Engineer: The target is the bacterial NUDIX hydrolase YfcD: MDEIVGIVDEHNRVVGAVPRSEMRAKRLAHRSTYILVFNSQGQLYVQKRTPTKDVFPGYYDLATGGVVLAGESYERGAARELEEELGIRDVALTKLFEFYFEDEHNHVWGGVFTCVYDGELRLQEEEVESVILLTPDDTLRHAQTAPYTPDGLYVLRRYLGQVA

The starting binder is an antibody Fv: VH: QVQLVQSGAEVKKPGASVKVSCKASGYNFIFQLINWVRQAPGQGLEWMGEILLAPGIIYYDEKFQGRVTMTRDTSISTAYMELSRLRSDDTAVYYCAREDILLLDGLDYWGQGTTVTVSS VL: DIQMTQSPSFLSASVGDRVTITCRASQSVKDKLAWYQQKPEKAPKRLIYKASNLESGVPSRFSGSGSGTEFTLTISSLQPEDFATYYCQQYNGLPWTFGQGTKLEIK

Predicted starting complex, target first:
């Protein structure tokens, strides 16, 4: 799939739009969303990535999200990813913070959100194998014995320090 | 056994840059944050920032933003801190210290320190 | 930023004394508070984490208490090797911050 994604400069300013394949090939800086989805009891929806994902196959991912598309704000990208991956609609999103990371494949400006949702889920079968509900503390304990995406863990750490 | 070994002492002139290394061993690399803390002679501890070793997620204390660069080389389990445009008041011992992101227990292991002297 | 204020800044005491050092945070840090001991020309060594958990290998004469904004490090019977500077540090919110330190001298 060759979606058109937004690309950014070193200050997280949108400076262009390119096919996703070009963004990946040239390792262009882009925006991604990270959404911490809680139920009203304070449990986090933790998804397990399908074994067919090209990045971190079979890993647990405690933050729903994805690449922000061309012409899309962080907020609109976050809402779109919630609906696509989990079937979640019509929730209030609260933006918490931004962070930057890079590795051998990515230069990413992450936008982090939280929301509360108690409804039913509809999982995108190609990307989400299953979802479990864990408190933040139980999530960290589970991560000691099961593989979690490291950027998700960082997001959770920042959340736990910023929200009393 | 967790161990952090830092590069040796450095003497620099004002306006130069210094790059301190911190080699980590004995722990799971992907769950470790390396924090950088400095201590000027006769002074207290001053937190500079942190880097998650994989991926390279970085947070700098505002005081050092624009002069500090934290990097890592995952193939050799080494974190780096580079401070540019050095001034005499950057003379300090620079420490790396480990945080385990899964435990959230603060800084449990410290490197031995690297003395950086800035003099004309 | 969360400000950490230690008192006293300087303390002189005799071997065998009970010593108390306090640390105050400008806002709640829950139990995310550590205590460090630093001897001259050495790296800091963690004594206490999560406000009251004693690090393995640290003598039982050391203890920590408190939560929220008020914390205490206690040495129940001071020993000659306890001459050092002591720091509290919050790790609840970035940027992480240290107290200014308490220098403990043995008479």
């Amino acid at each position: 799939m060759d979606e058109i994604v937004g690309i950014v400069d070193e200050h997280n300013r949108v400076v262009g739009a390119v096919p996703r394949s070009e963004m990946r090939a040239k390792r262009l800086a882009h925006r991604s969303t990270y959404i911490l989805v809680f139920n009203s009891q304070g449990q986090l929806y933790v998804q397990k990535r399908t074994p067919t994902k090209d990045v971190f196959p079979g890993y647990y991912d405690l933050a729903t999200g994805g690449v922000v598309l061309a012409g899309e704000s962080y907020e609109r990208g976050a809402a779109r990813e919630l609906e696509e991956e989990l079937g979640i609609r019509d929730v209030a999103l609260t933006k918490l913070f931004e962070f930057y990371f890079e590795d051998e494949h990515n230069h990413v400006w992450g936008g982090v959100f939280t929301c509360v949702y108690d409804g039913e889920l509809r999982l995108q079968e190609e990307e989400v194998e299953s979802v479990i509900l864990l408190t933040p503390d139980d999530t960290l304990r589970h991560a000691q014995t099961a593989p979690y995406t490291p950027d998700g863990l960082y997001v959770l750490r920042r959340y736990l320090g910023q929200v009393a | 056994q967790v161990q952090l070994v830092q590069s040796g002492a450095e003497v620099k002139k004002p306006g130069a840059s210094v790059k301190v290394s911190c080699k980590a061993s004995g722990y799971n690399f992907i769950f470790q944050l390396i924090n950088w803390v400095r201590q000027a002679p006769g002074q207290g501890l001053e937190w500079m920032g942190e880097i998650l070793l994989a991926p390279g997620i970085i947070y700098y204390d505002e005081k050092f933003q624009g002069r500090v660069t934290m990097t890592r080389d995952t193939s050799i389990s080494t974190a780096y801190m580079e401070l540019s445009r050095l001034r005499s008041d950057d003379t300090a011992v620079y420490y790396c210290a480990r945080e385990d992101i899964l435990l959230l227990d603060g800084l449990d292991y410290w490197g031995q320190g690297t003395t950086v002297t800035v003099s004309s | 930023d969360i400000q950490m204020t230690q008192s006293p800044s300087f303390l002189s005491a005799s071997v065998g004394d009970r010593v108390t050092i306090t640390c105050r945070a400008s806002q709640s840090v829950k139990d995310k508070l550590a205590w460090y001991q630093q001897k001259p020309e050495k790296a800091p060594k963690r004594l206490i984490y999560k406000a009251s958990n004693l690090e393995s290998g640290v003598p039982s004469r050391f203890s920590g208490s408190g939560s929220g904004t008020e914390f205490t490090l206690t040495i129940s019977s001071l020993q000659p090797e306890d001459f050092a500077t002591y720091y509290c540090q919050q790790y609840n919110g970035l940027p992480w911050t240290f107290g200014q330190g308490t220098k403990l001298e043995i008479k």

Where do they meet?

Analyst: The site spans the target's strand from F99 to E102, helical residues between L140 and Q162, and its last two residues, V163 and A164. The heavy chain covers the strand and the surface around L153, Y154 and R157, while the light chain lies toward the C terminus. All structures and substitution effects here are inferred from a prediction model, not measured. Numbering is sequential along each chain. Binder residues are marked heavy or light, and unmarked ones belong to the target.

Engineer: What does light K32->W do in CDR-L1?

Analyst: Predicted binding is stronger. The lysine has no lasting contact with the target, whereas the tryptophan lies against R157, L160 and G161. Its broad ring probably suits the flat patch offered by a glycine and the neighboring aliphatic side chains. This design becomes the parent, the best so far and the basis for further substitutions.

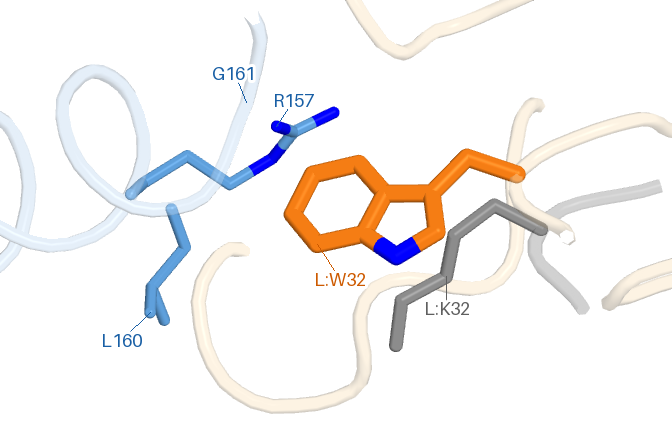
Light K32->W beside target R157, L160 and G161, with the old side chain gray, the new one orange and target residues blue. Here and below, any dashes link polar atoms that lie close in one sampled model; the discussion ignores those that don't recur across predictions.

Engineer: And heavy I57->T with heavy I58->T, in CDR-H2?

Analyst: The pair is computed to be unfavorable, so the parent stays. Heavy I57 nestles among F99, F101, D151 and Y154, but threonine keeps only Y154. The backbone hydrogen bonds from heavy 58 to Y100 and heavy G56 to E102 also go. Smaller, more polar side chains seem to loosen the loop's hold on this aromatic patch.

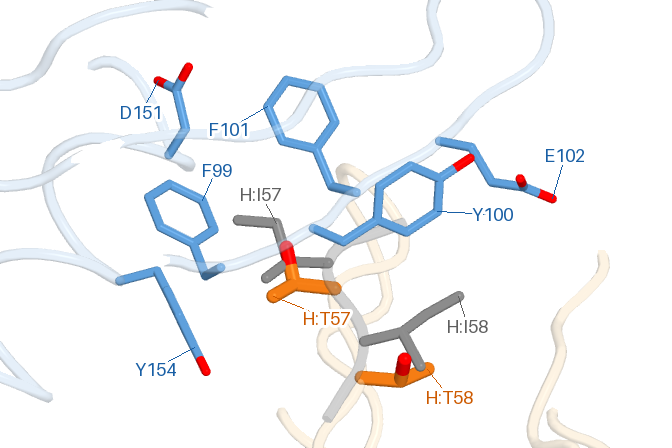
Heavy I57->T and I58->T with target F99, Y100, F101, E102, D151 and Y154.

Engineer: How about light N92->G and light L94->T, in CDR-L3?

Analyst: Predicted binding is reduced. Light N92 rests on G161 and shares a backbone hydrogen bond with Q162, while glycine only grazes G161. Threonine gives up most of light L94's contact with R158. Either loss could explain the result, and neither substitution is kept.

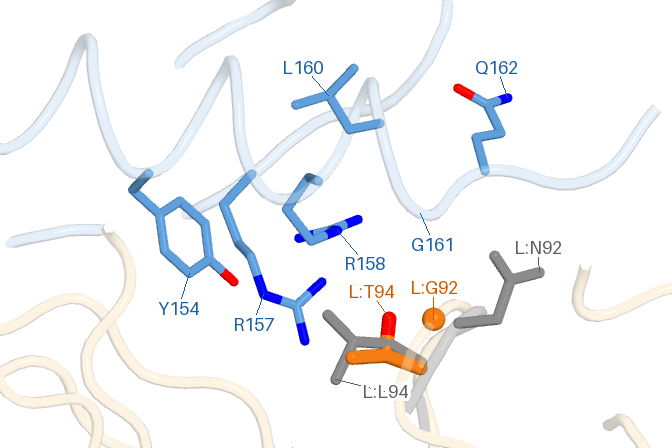
Light N92->G and L94->T near target R158, G161 and Q162.

Engineer: What happens with heavy G56->L in CDR-H2 and heavy L104->G in CDR-H3?

Analyst: Predicted binding is much weaker, and both are dropped. Heavy L56 keeps the backbone bond to E102 and adds packing there. Heavy L104, however, lies against L140 and R157, and glycine hardly reaches R157. Removing that hydrophobic bulk is a plausible cause, though CDR-H2 also loses its bond to Y100.

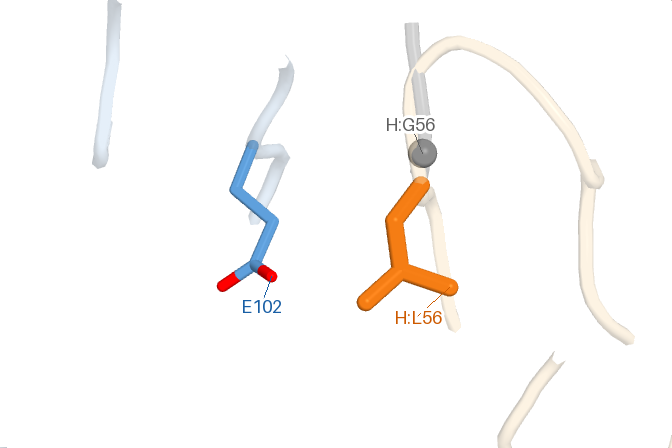
Heavy G56->L beside target E102.

Engineer: What about heavy I57->M with light W32->D?

Analyst: The calculation strongly disfavors it. Methionine keeps the same partners as heavy I57, but aspartate abandons light W32's contacts with R157, L160 and G161. The missing ring is the likelier cause, although the two changes are not separated. The parent stands.

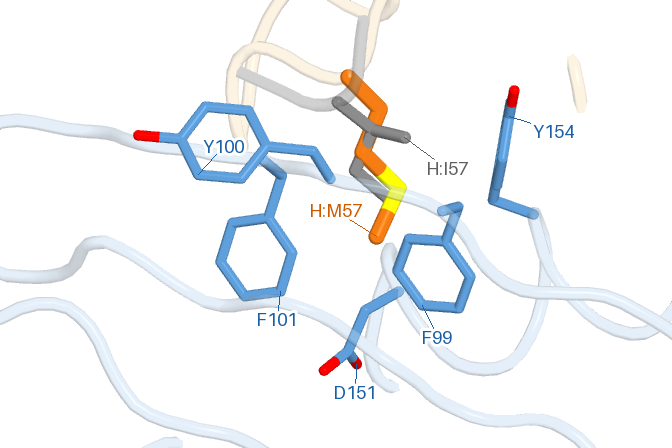
Heavy I57->M among target F99, F101, D151 and Y154.

Engineer: And heavy F31->T, in CDR-H1, with heavy I57->Y?

Analyst: Predicted binding is greatly reduced, so neither carries forward. Heavy F31 touches P150 and L153, and threonine holds neither. Heavy Y57 retains the isoleucine's partners and adds a hydrogen bond to the D151 backbone, but heavy I58 loses its bond to Y100. Lost aromatic packing, crowding by the tyrosine, or both may be responsible.

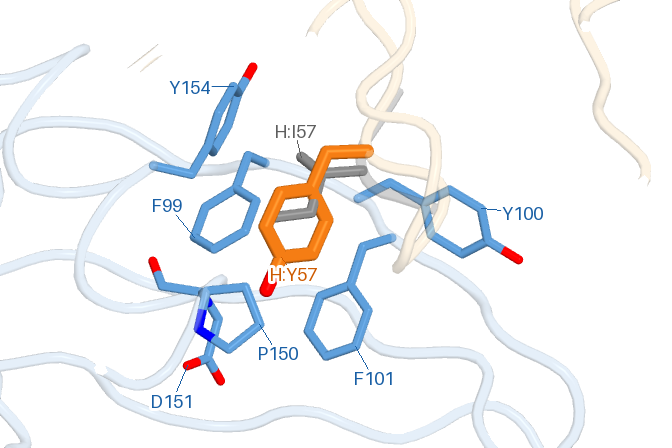
Heavy I57->Y with target F99, Y100, F101, D151 and Y154.

Engineer: What does heavy L52->Y do in CDR-H2?

Analyst: Predicted binding is essentially unchanged. The leucine only brushes P150 and Y154, while tyrosine presses against both and hydrogen-bonds to the P150 backbone. In exchange, heavy F31 leaves P150, heavy P55 leaves F101 and heavy G56 loses its bond to E102. Gains and losses appear to cancel, and the parent remains.

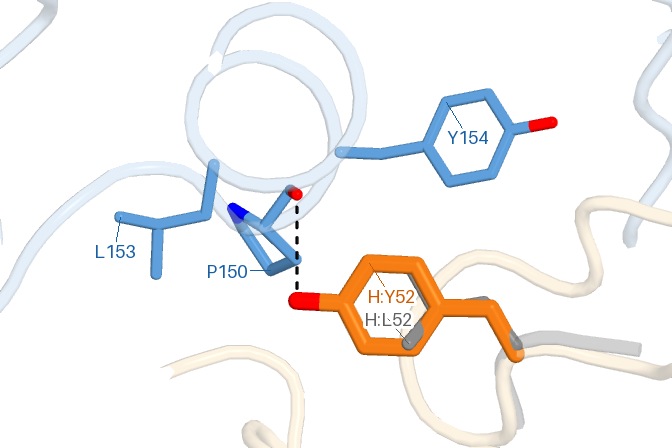
Heavy L52->Y beside target P150, L153 and Y154.

Engineer: And heavy L52->Y together with light W96->Y, in CDR-L3?

Analyst: This design is favored by the calculation. Heavy Y52 makes the same trade as before. Light W96 leans on R157, whereas tyrosine hydrogen-bonds to both R157 and R158, and heavy E50 gains a salt bridge with R158. Since heavy L52->Y alone is neutral, the gain points to light Y96, at least in this pairing. Its hydroxyl probably suits the arginines' polar tips. Both substitutions enter the parent.

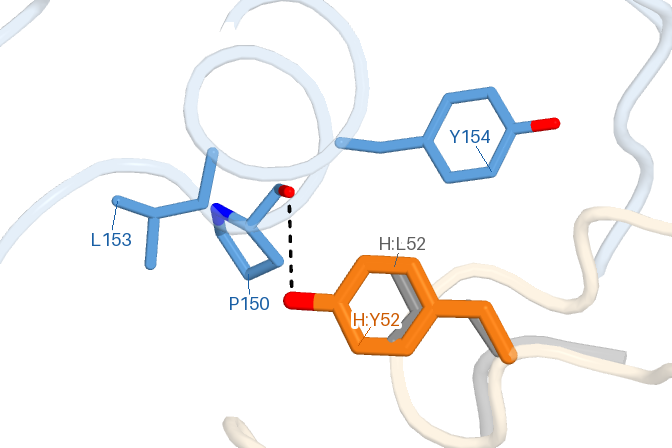
Heavy L52->Y in the paired design, with target P150, L153 and Y154.

Engineer: What about heavy E50->W in CDR-H2 and heavy E99->W in CDR-H3?

Analyst: They are computed to be highly unfavorable and are discarded. The salt bridges from heavy E50 to R158 and heavy E99 to R157 vanish, and the binder shifts on the target. Heavy W50 ends up against V163 and A164, while heavy W99 only skims R157 and Q162. Both lost charge pairing and added bulk may contribute.

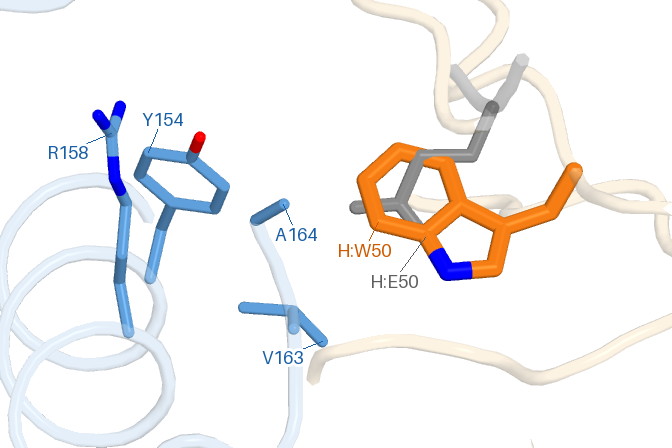
Heavy E50->W with target Y154, R158, V163 and A164.

Engineer: How does heavy E50->Y fare with light Y91->T, in CDR-L3?

Analyst: Predicted binding is about the same, so the parent is retained. Heavy Y50 swaps the R158 salt bridge for packing and a hydrogen bond with Y154, suggesting that this position need not be acidic. Light 91 bonds to R157 through its backbone, which threonine does too.

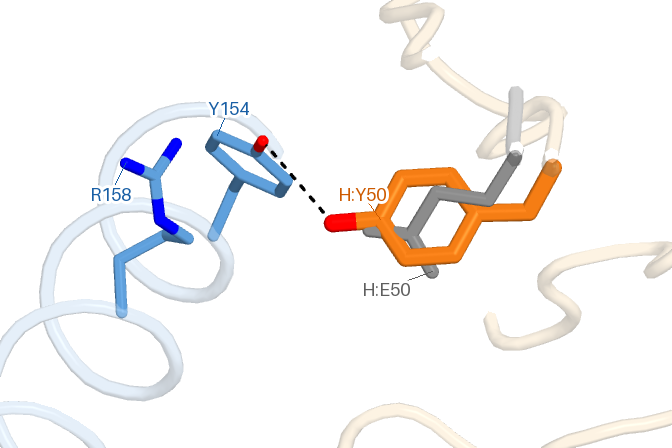
Heavy E50->Y beside target Y154 and R158.

Engineer: And heavy A54->L, in CDR-H2, with heavy L104->W?

Analyst: Predicted binding is far weaker, and neither is kept. Heavy A54 sits against P150, which the larger leucine scarcely meets. Tryptophan at heavy 104 keeps R157 but trades L140 for L160. Meanwhile light W32 loses R157, heavy L102 loses Q144 and heavy E50 loses its salt bridge. The extra bulk seems to disturb neighboring contacts.

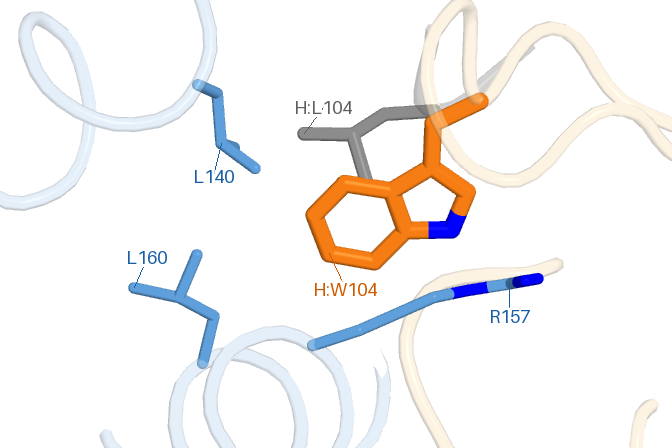
Heavy L104->W with target L140, R157 and L160.

Engineer: What comes of heavy I58->L with heavy L102->V, in CDR-H3?

Analyst: The calculation finds little difference. Heavy 58 goes from a marginal contact with Y100 to a backbone hydrogen bond. Valine at heavy 102 keeps L153 and exchanges A143 and Q144 for L140. These conservative swaps appear tolerated, but the parent stays.

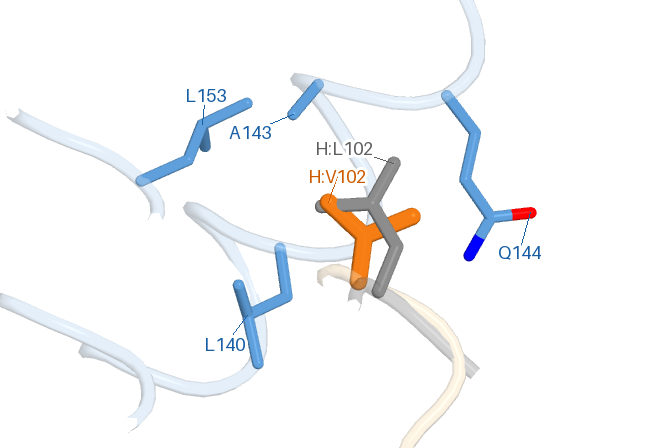
Heavy L102->V among target L140, A143, Q144 and L153.

Engineer: And light K30->T in CDR-L1 with light G93->H in CDR-L3?

Analyst: They are computed to be roughly neutral and are not adopted. Threonine loses light K30's hydrogen bond to the L160 backbone, and histidine, like the glycine, stays at the fringe near Q162. Light N92 also loses its backbone bond to Q162. These peripheral bonds may contribute little.

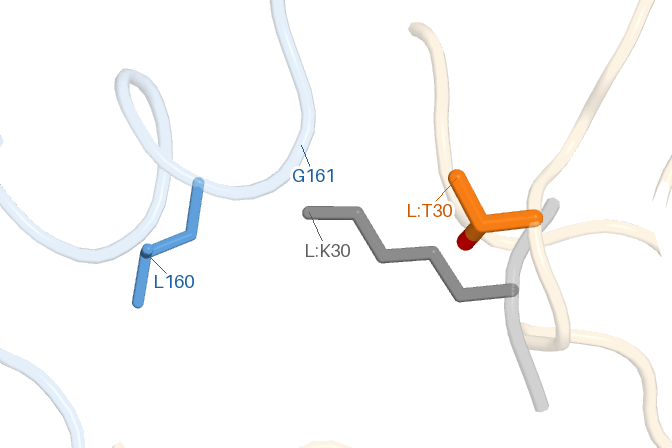
Light K30->T near target L160 and G161.

Engineer: What about heavy I101->V, in CDR-H3, with light L94->F?

Analyst: Predicted binding holds about level, leaving the parent in place. Valine keeps heavy I101's contacts with L153 and R157 but loses Y154. Phenylalanine covers R158 as light L94 does. Keeping both positions hydrophobic may be enough, even though heavy E50's salt bridge and heavy Y52's hydrogen bond disappear.

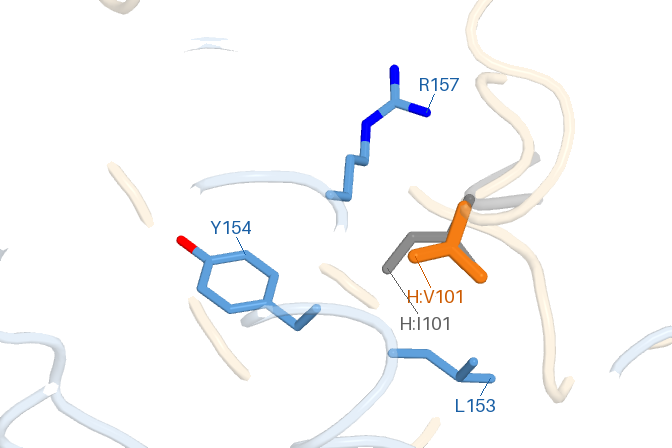
Heavy I101->V beside target L153, Y154 and R157.

Engineer: How about heavy P55->M, in CDR-H2, with light N92->K?

Analyst: Predicted binding is improved. In the parent, heavy P55 touches only P150, while the longer, flexible methionine also reaches F101 and D151. Light K92 stays against G161 and replaces the backbone bond to Q162 with hydrogen bonds to the G161 and V163 backbones, whose carbonyls plausibly suit its amine. Light K30 moves from L160 to A164. Either substitution could supply the gain, and both join the parent.

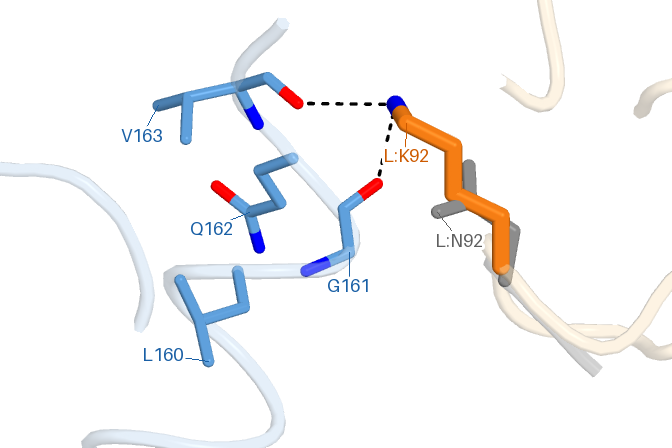
Light N92->K with target L160, G161, Q162 and V163.

Engineer: What does light W32->S do?

Analyst: It is disfavored by the calculation. Serine keeps none of the tryptophan's packing against R157, L160 and G161, and the bonds from light Y91 to R157 and light K92 to V163 also go. This single substitution supports the inference that the large ring matters, so light W32 stays.

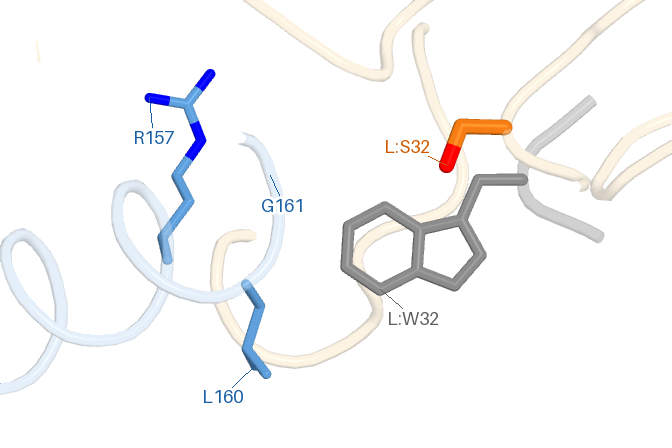
Light W32->S beside target R157, L160 and G161.

Engineer: Which design is best overall?

Analyst: The one carrying heavy L52->Y and P55->M with light K32->W, N92->K and W96->Y. Its predicted binding is much stronger than the starting design's, and its interface is modelled with confidence.

Its sequence is: VH: QVQLVQSGAEVKKPGASVKVSCKASGYNFIFQLINWVRQAPGQGLEWMGEIYLAMGIIYYDEKFQGRVTMTRDTSISTAYMELSRLRSDDTAVYYCAREDILLLDGLDYWGQGTTVTVSS VL: DIQMTQSPSFLSASVGDRVTITCRASQSVKDWLAWYQQKPEKAPKRLIYKASNLESGVPSRFSGSGSGTEFTLTISSLQPEDFATYYCQQYKGLPYTFGQGTKLEIK

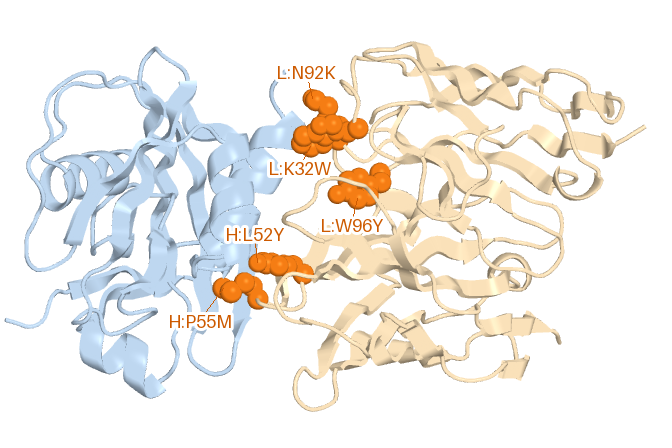
The whole final complex, with the target pale blue, the binder pale orange and side chains that differ from the start as orange spheres.

Engineer: What does this target want from a binder?

Analyst: The predictions favor surrounding R157 with both packing and polar partners. Light W32 has the clearest support, with its ring across R157, L160 and G161. Heavy I101 and L104 add aliphatic packing, heavy E99 supplies the opposite charge, and light Y96 and the backbone of light 91 provide hydrogen bonds.

On the patch formed by F99, F101, P150 and Y154, they favor isoleucine at heavy 57, accompanied by methionine at heavy 55 and tyrosine at heavy 52. Hydrophobic side chains at heavy 31 and 102 cover L153, another at light 94 covers R158, and lysine at light 92 reaches the C-terminal backbone. Most of this evidence comes from paired substitutions, so individual roles remain inferences.

The predictions tolerate valine at heavy 101 or 102, tyrosine at heavy 50 and some change at light 30 and 93. They disfavor small polar residues at light 32, along with designs that trim the hydrophobic contacts to threonine or glycine or put tryptophan at heavy 50, 99 or 104.